Shaping a nanobody against an SMI1/KNR4 family protein

The target is an SMI1/KNR4 family protein from Bacillales, possibly a single domain of it.

Target sequence: MDKDLFKFFNCNPPTTINVIREVEKQLNIKFPEDYTDFMLNSNGGEGQINERYLRLWEMESIVDSNGPEGYSTLEFAPGLIVIGSDGGGTAIGYDFRNNTPRLIEVDFIGLDIDSPFFSTGNFIDFVRYLYNHRYEE

Starting nanobody: EVQLVESGGGLVQTGDSLRLSCAASGSTKPFPRMAWFRQAPGKQRELVARVDLRGNAKYADFAKVRFTISRDTAKQTVYLQMSSLRPEDTAVYYCAVLQDDKIYWGQGTQVTVSS

Modelled complex:
């Protein structure tokens, strides 16, 4: 299952735990373990998850992409840390406003954290959702 | 690199209509999102409307009845038709487009609605 999920996903070279910890420190967050495990092996990448496109940014890019030279997420959508996109108009990020962060899809234009297109409890379930659900909607 | 040219702003009276246009250049790919934002003096920039590749639109509550967003994908152009304008619509209106996980902004065009 997991191997098939990423069959057409072009992985980046792995990152290190020290990079992840530095990003967490700068953002004052703790990433969920399944996401950090993935990033330690693949550090993001992009490609097809079945019929859906997924782009996950390198860990080294996340601080800058959420900062003032990126999307200014820290100012305009506090609690949201964007980690990637669908390669189109949908941002994918963690909503850290509650004790258990949720992985959500939101429109890049607007970043309305209270009206996500999709919300799930963990990274691997999000990837399974992409694998099992076509664009429609 | 993506460049945006806005037009159609100006000074109008309450009740008038106005059509904003924004032509985007510098990309061979269609933009997954094209949008209009506005910023009134002393306020945060806010979404007015956005339109996707299929022509599906989303509007802020204040815009749902009086404003219409549309796009011409062949011309890479987005429009905002504004009707029944009110003094509270006075703002700088900004065009925005999304491509390759990056948002590009126009310089803004002033819309002023006199009472």
């Amino acid at each position: 299952m997991d191997k098939d999920l990423f069959k057409f996903f072009n992985c980046n070279p792995p990152t290190t735990i020290n990079v992840i910890r530095e990003v967490e420190k700068q953002l004052n967050i703790k990433f969920p373990e399944d996401y950090t495990d993935f990033m330690l092996n693949s550090n993001g990448g992009e490609g097809q998850i079945n019929e859906r496109y997924l782009r996950l940014w390198e860990m080294e890019s996340i601080v800058d992409s959420n900062g003032p030279e990126g999307y200014s997420t820290l100012e305009f959508a506090p609690g949201l840390i964007v980690i990637g996109s669908d390669g189109g108009g949908t941002a994918i990020g963690y909503d850290f406003r509650n004790n258990t962060p949720r992985l959500i899809e939101v429109d890049f234009i607007g970043l309305d954290i209270d009206s996500p297109f999709f919300s799930t409890g963990n990274f691997i379930d999000f990837v399974r959702y992409l694998y099992n659900h076509r664009y429609e909607e | 690199e993506v460049q945006l040219v806005e037009s159609g702003g100006g000074l109008v009276q309450t009740g008038d209509s106005l059509r904003l246009s924004c032509a985007a250049s510098g990309s061979t790919k269609p933009f997954p999102r094209m949008a209009w934002f506005r910023q009134a003096p002393g306020k945060q920039r806010e979404l007015v409307a956005r339109v996707d590749l299929r022509g599906n639109a989303k509007y802020a509550d204040f815009a749902k009845v009086r404003f219409t967003i549309s796009r011409d994908t062949a011309k890479q152009t987005v429009y905002l038709q504004m009707s029944s304008l009110r003094p509270e619509d006075t703002a700088v209106y900004y065009c925005a487009v999304l491509q390759d996980d990056k948002i590009y902004w126009g310089q803004g065009t002033q819309v002023t609605v006199s009472s």

The site spans target helix residues E75 and F76, strand residues R55 and D107, and loop residues including E69 to Y71, G88, G89 and F108 to G110. Numbering is sequential along each chain, not by an antibody scheme.

All structures and binding effects here are computed, not measured. Each variant makes a swap in the nanobody and is compared with the reference, the best design so far.

What does R50N do in CDR2?

Prediction: The swap strongly destabilizes the complex. R50 forms a salt bridge with target D107 and lies against I109, whereas the variant has no reliable placement. Asparagine may be too short to cover this patch.

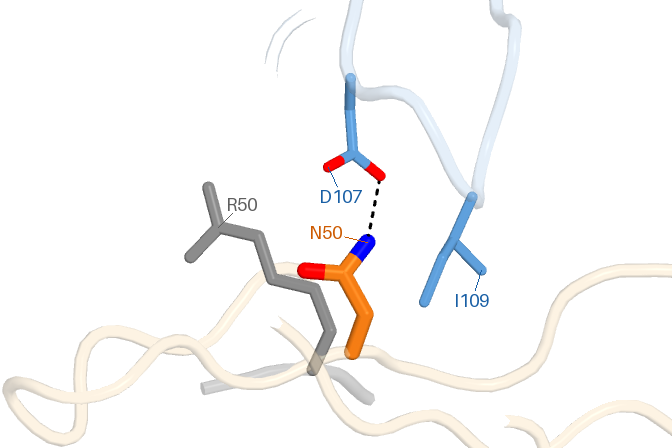
R50N near target D107 and I109, with the old side chain gray, the new one orange and target residues blue. Here and below, any dashes link polar atoms that lie close in one sampled model; the discussion ignores those that don't recur across predictions.

How does P32I fare in CDR1?

Prediction: The complex is much less stable. P32 rests on target G88, and with isoleucine the binding arrangement becomes uncertain. Proline's compact ring may hold the loop in a shape that suits this glycine surface.

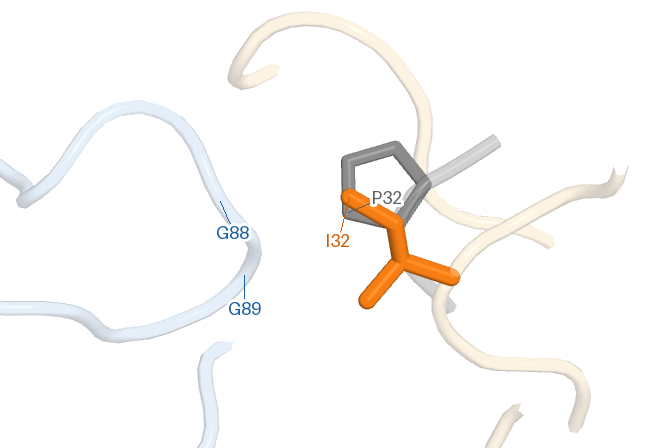
P32I near target G88 and G89.

What follows from D101W in CDR3?

Prediction: Stability drops sharply. D101 forms a salt bridge with target R55 and hydrogen bonds to W57 and S85, while its backbone bonds to Y71. No dependable pose emerges with tryptophan, which may be too bulky here.

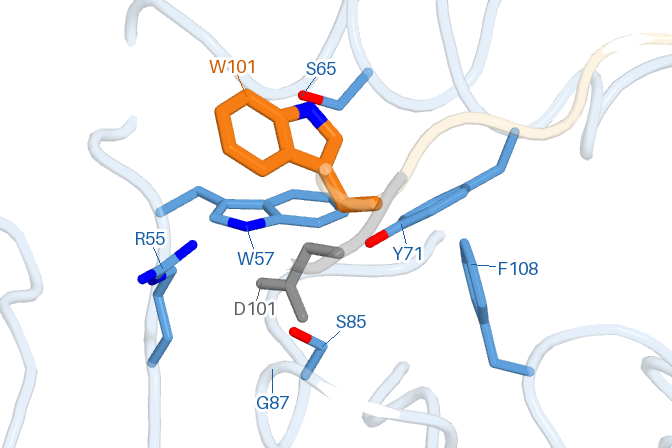
D101W near target R55, W57, Y71 and S85.

What about reversing a CDR2 charge with R54D?

Prediction: This destabilizes the complex. R54 only grazes target E136, and aspartate makes no lasting contact. A negative charge may be unwelcome near the target's acidic tail.

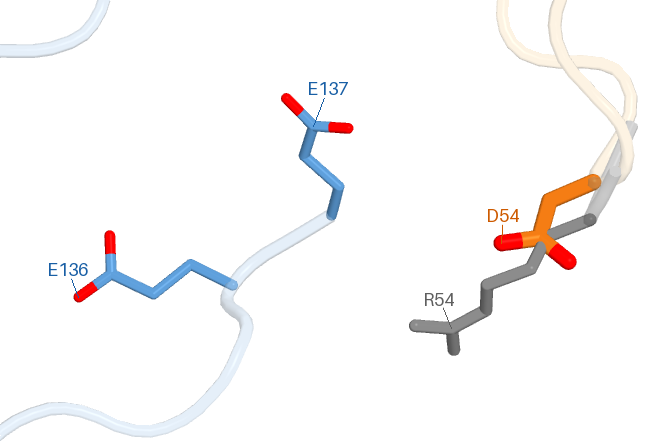
R54D near target E136 and E137.

How does D101I compare?

Prediction: It greatly destabilizes the complex. Aspartate's polar contacts with target R55, W57 and S85 give way to an unresolved pose. A branched hydrocarbon may fit poorly among these neighbors.

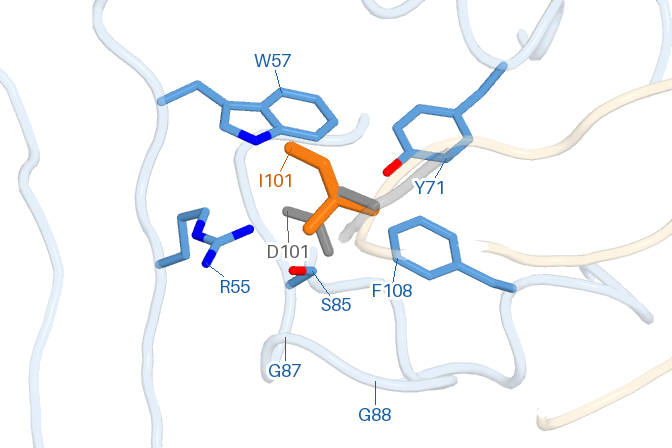
D101I near target R55, W57, Y71 and S85.

What happens with L98I in CDR3?

Prediction: The complex loses much of its stability. L98 nestles against target G89, F108 and I109, but the variant cannot be placed with confidence. The two residues are isomers, so the position of the branch probably matters.

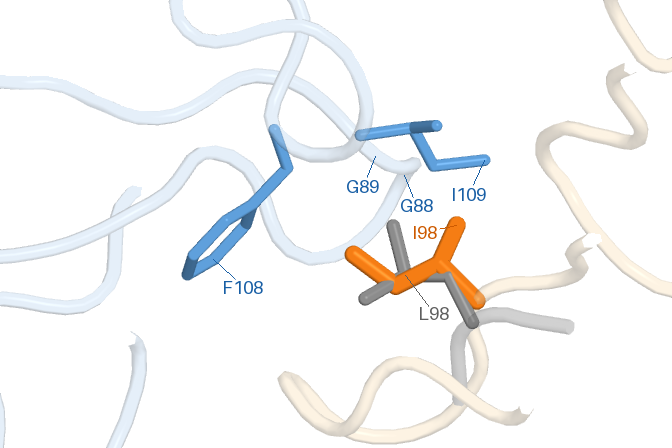
L98I near target G89, F108 and I109.

What is the effect of D101L?

Prediction: The swap is heavily destabilizing. Aspartate's network around target R55 is again replaced by an uncertain pose. Moving the branch outward does not help, suggesting that a protruding hydrophobic side chain suits this spot poorly.

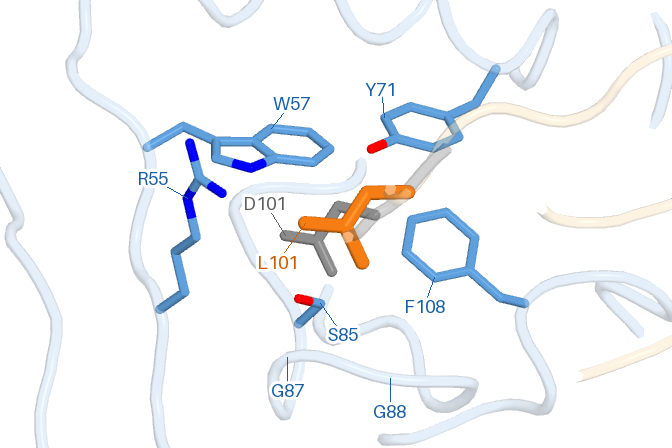
D101L near target R55, W57, Y71 and S85.

Where does M34E in CDR1 lead?

Prediction: It strongly stabilizes the complex and becomes the reference. Neither methionine nor glutamate keeps a steady contact with the target. Elsewhere, nanobody Q44 gains a hydrogen bond to the backbone of target E75 and packs against F76. The effect seems indirect, and the contacts do not reveal its cause.

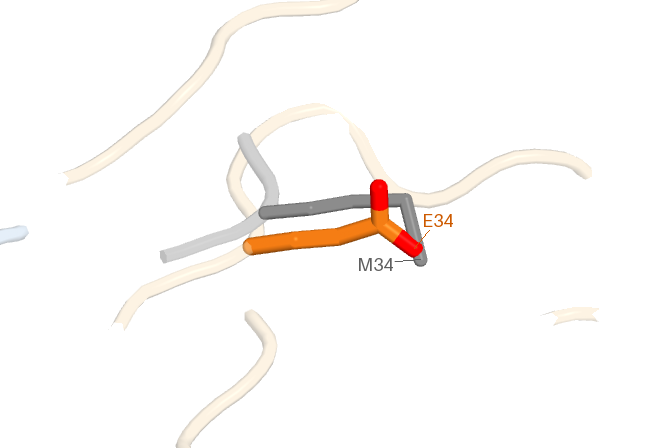
M34E, with no target residue close enough to be drawn.

With M34E in place, what does D101P do?

Prediction: The complex is stabilized, and the reference now carries M34E+D101P. Proline keeps the backbone hydrogen bond to target Y71 but gives up aspartate's contacts with R55, W57, S85 and F108.

Nanobody F37 now meets target F76, L98 meets Y71, and R50 bonds to the I109 backbone, while Q44 loses its new contacts. Proline may fix CDR3 in a favorable bend without adding much bulk. The earlier swaps here lacked M34E, so they are not exact comparisons.

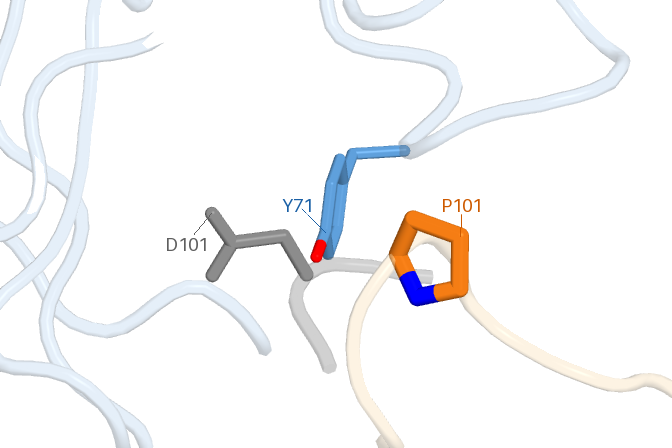
D101P near target Y71, with the old binder laid onto the new pose.

How does R33K play out in CDR1?

Prediction: It severely destabilizes the complex. R33 forms a salt bridge with target D107 and lies across G89 and I109, while lysine yields no convincing pose. Since the charge is kept, arginine's reach and flat guanidinium group probably matter.

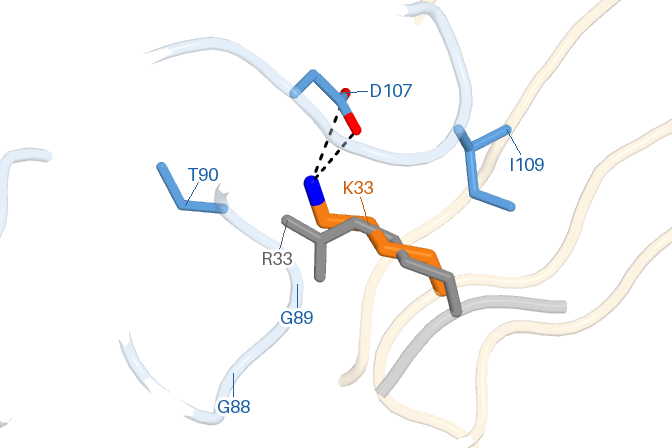
R33K near target G89, D107 and I109.

What does P32Q change?

Prediction: Stability falls steeply, although glutamine still touches target G88. Nanobody D100 gains a hydrogen bond to target S85, P101 meets W57, and K102 meets E69. However, F37 leaves target F76 and R50 loses its bond to the I109 backbone. This rearrangement fits the idea that proline sets the loop's shape.

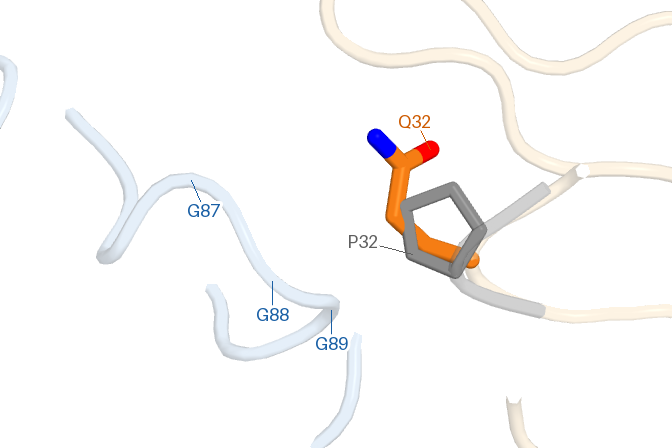
P32Q near target G87, G88 and G89.

What comes of K102L in CDR3?

Prediction: The result is a large destabilization. K102 pairs with target E69 and rests on G70, but the leucine variant finds no clear pose. A branched, nonpolar side chain may suit this acidic loop less than a flexible, positive one.

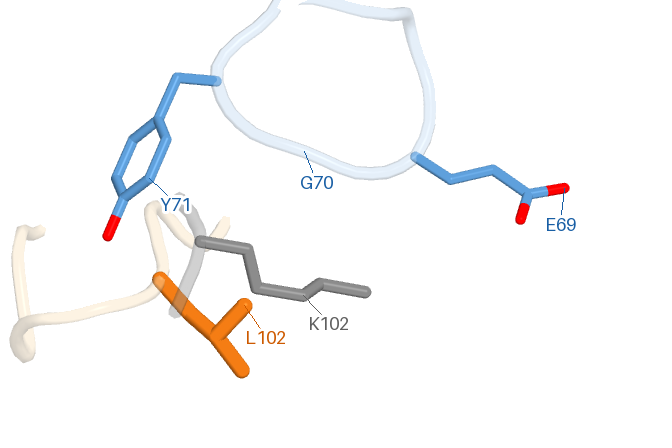
K102L near target E69, G70 and Y71.

How does the complex respond to L98Y?

Prediction: It is greatly destabilized. In the reference, L98 sits against target Y71, G89 and F108, and with tyrosine no trustworthy arrangement appears. The larger ring may crowd a space that fits leucine closely.

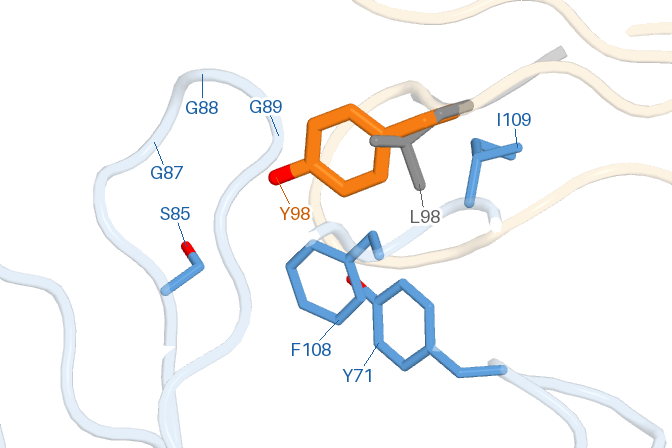
L98Y near target Y71, G89 and F108.

And I103L, also in CDR3?

Prediction: The swap destabilizes the complex. Leucine keeps isoleucine's backbone hydrogen bond with target G70 and its packing on Y71 and I109. Yet nanobody R50 loses its packing on D107 and its bond to the I109 backbone, and K102 loses its salt bridge to E69. The altered branching may shift how the nanobody sits.

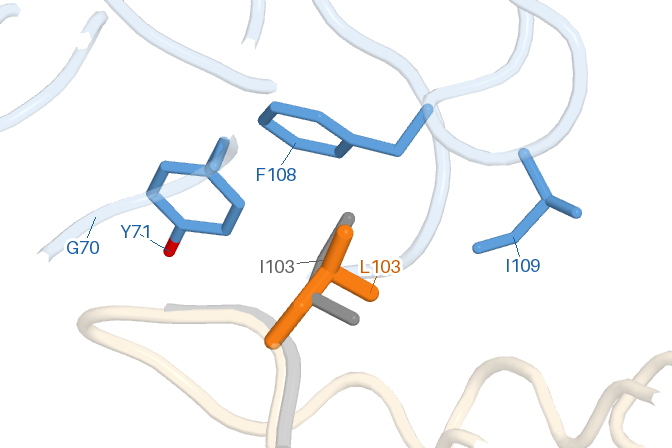
I103L near target G70, Y71 and I109.

What does R50Y do?

Prediction: It stabilizes the complex and joins the reference. Tyrosine gives up arginine's salt bridge to target D107 and hydrogen bond to the I109 backbone, but still lies against both residues and also reaches G110. Nanobody K102 loses its salt bridge to target E69. Broad coverage of this patch seems to matter more than charge at position 50.

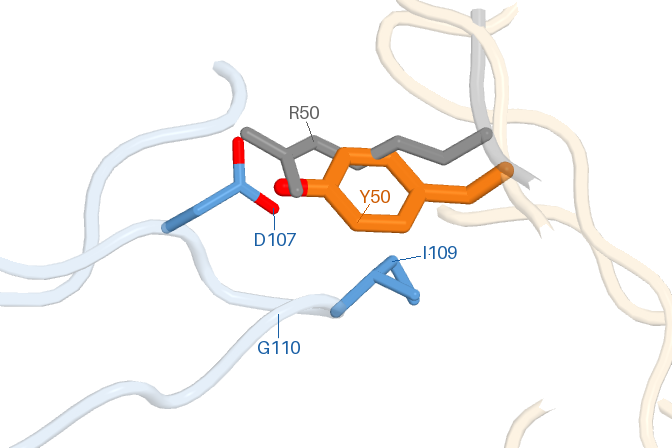
R50Y near target D107, I109 and G110.

What follows from Y50S?

Prediction: The complex becomes far less stable. Tyrosine covers target D107, I109 and G110, while the serine variant has no settled placement. Like asparagine, serine is probably too small to span this surface.

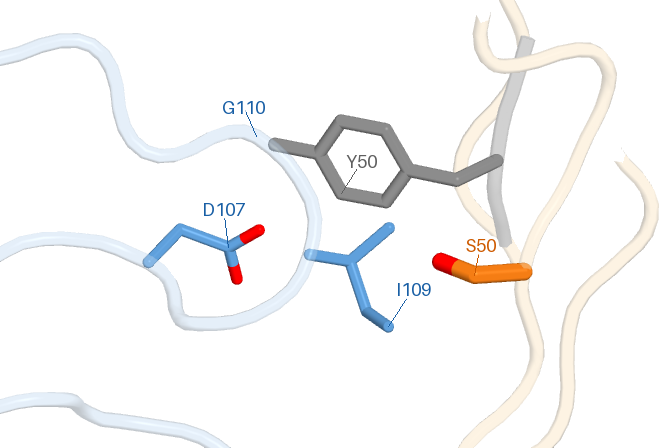
Y50S near target D107, I109 and G110.

The best design overall carries M34E+R50Y+D101P. It is predicted to form a much more stable complex than the starting nanobody, with a confidently modelled interface.

Final nanobody: EVQLVESGGGLVQTGDSLRLSCAASGSTKPFPREAWFRQAPGKQRELVAYVDLRGNAKYADFAKVRFTISRDTAKQTVYLQMSSLRPEDTAVYYCAVLQDPKIYWGQGTQVTVSS

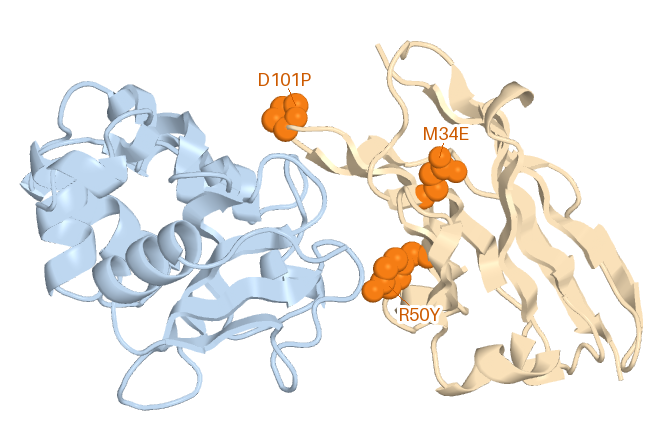
The whole final complex, with the target pale blue, the nanobody pale orange and side chains that differ from the start as orange spheres.

What does this target want from a binder?

The predictions favor broad coverage of target I109, supplied by nanobody R33, F37, L47, Y50 and I103. They favor arginine at 33 to pair with target D107, and a large side chain at 50, preferably tyrosine. Proline at 32 suits target G88, while leucine at 98 and isoleucine at 103 fit around target Y71. Glutamate is preferred to methionine at 34, despite making no steady contact.

In CDR3, proline at 101 and lysine at 102 are favored, with the backbone from 101 to 103 bonding to target G70 and Y71. Nanobody D100 pairs with target R55, and framework F37, R45 and W105 surround target F76, with R45 also pairing with E75, though these four nanobody positions are untested.

The predictions argue against small side chains at 50, aspartate at 54, large or branched hydrophobic side chains at 101, leucine at 102 and tyrosine at 98. They also disfavor isoleucine or glutamine at 32, and even the conservative swaps R33K, L98I and I103L.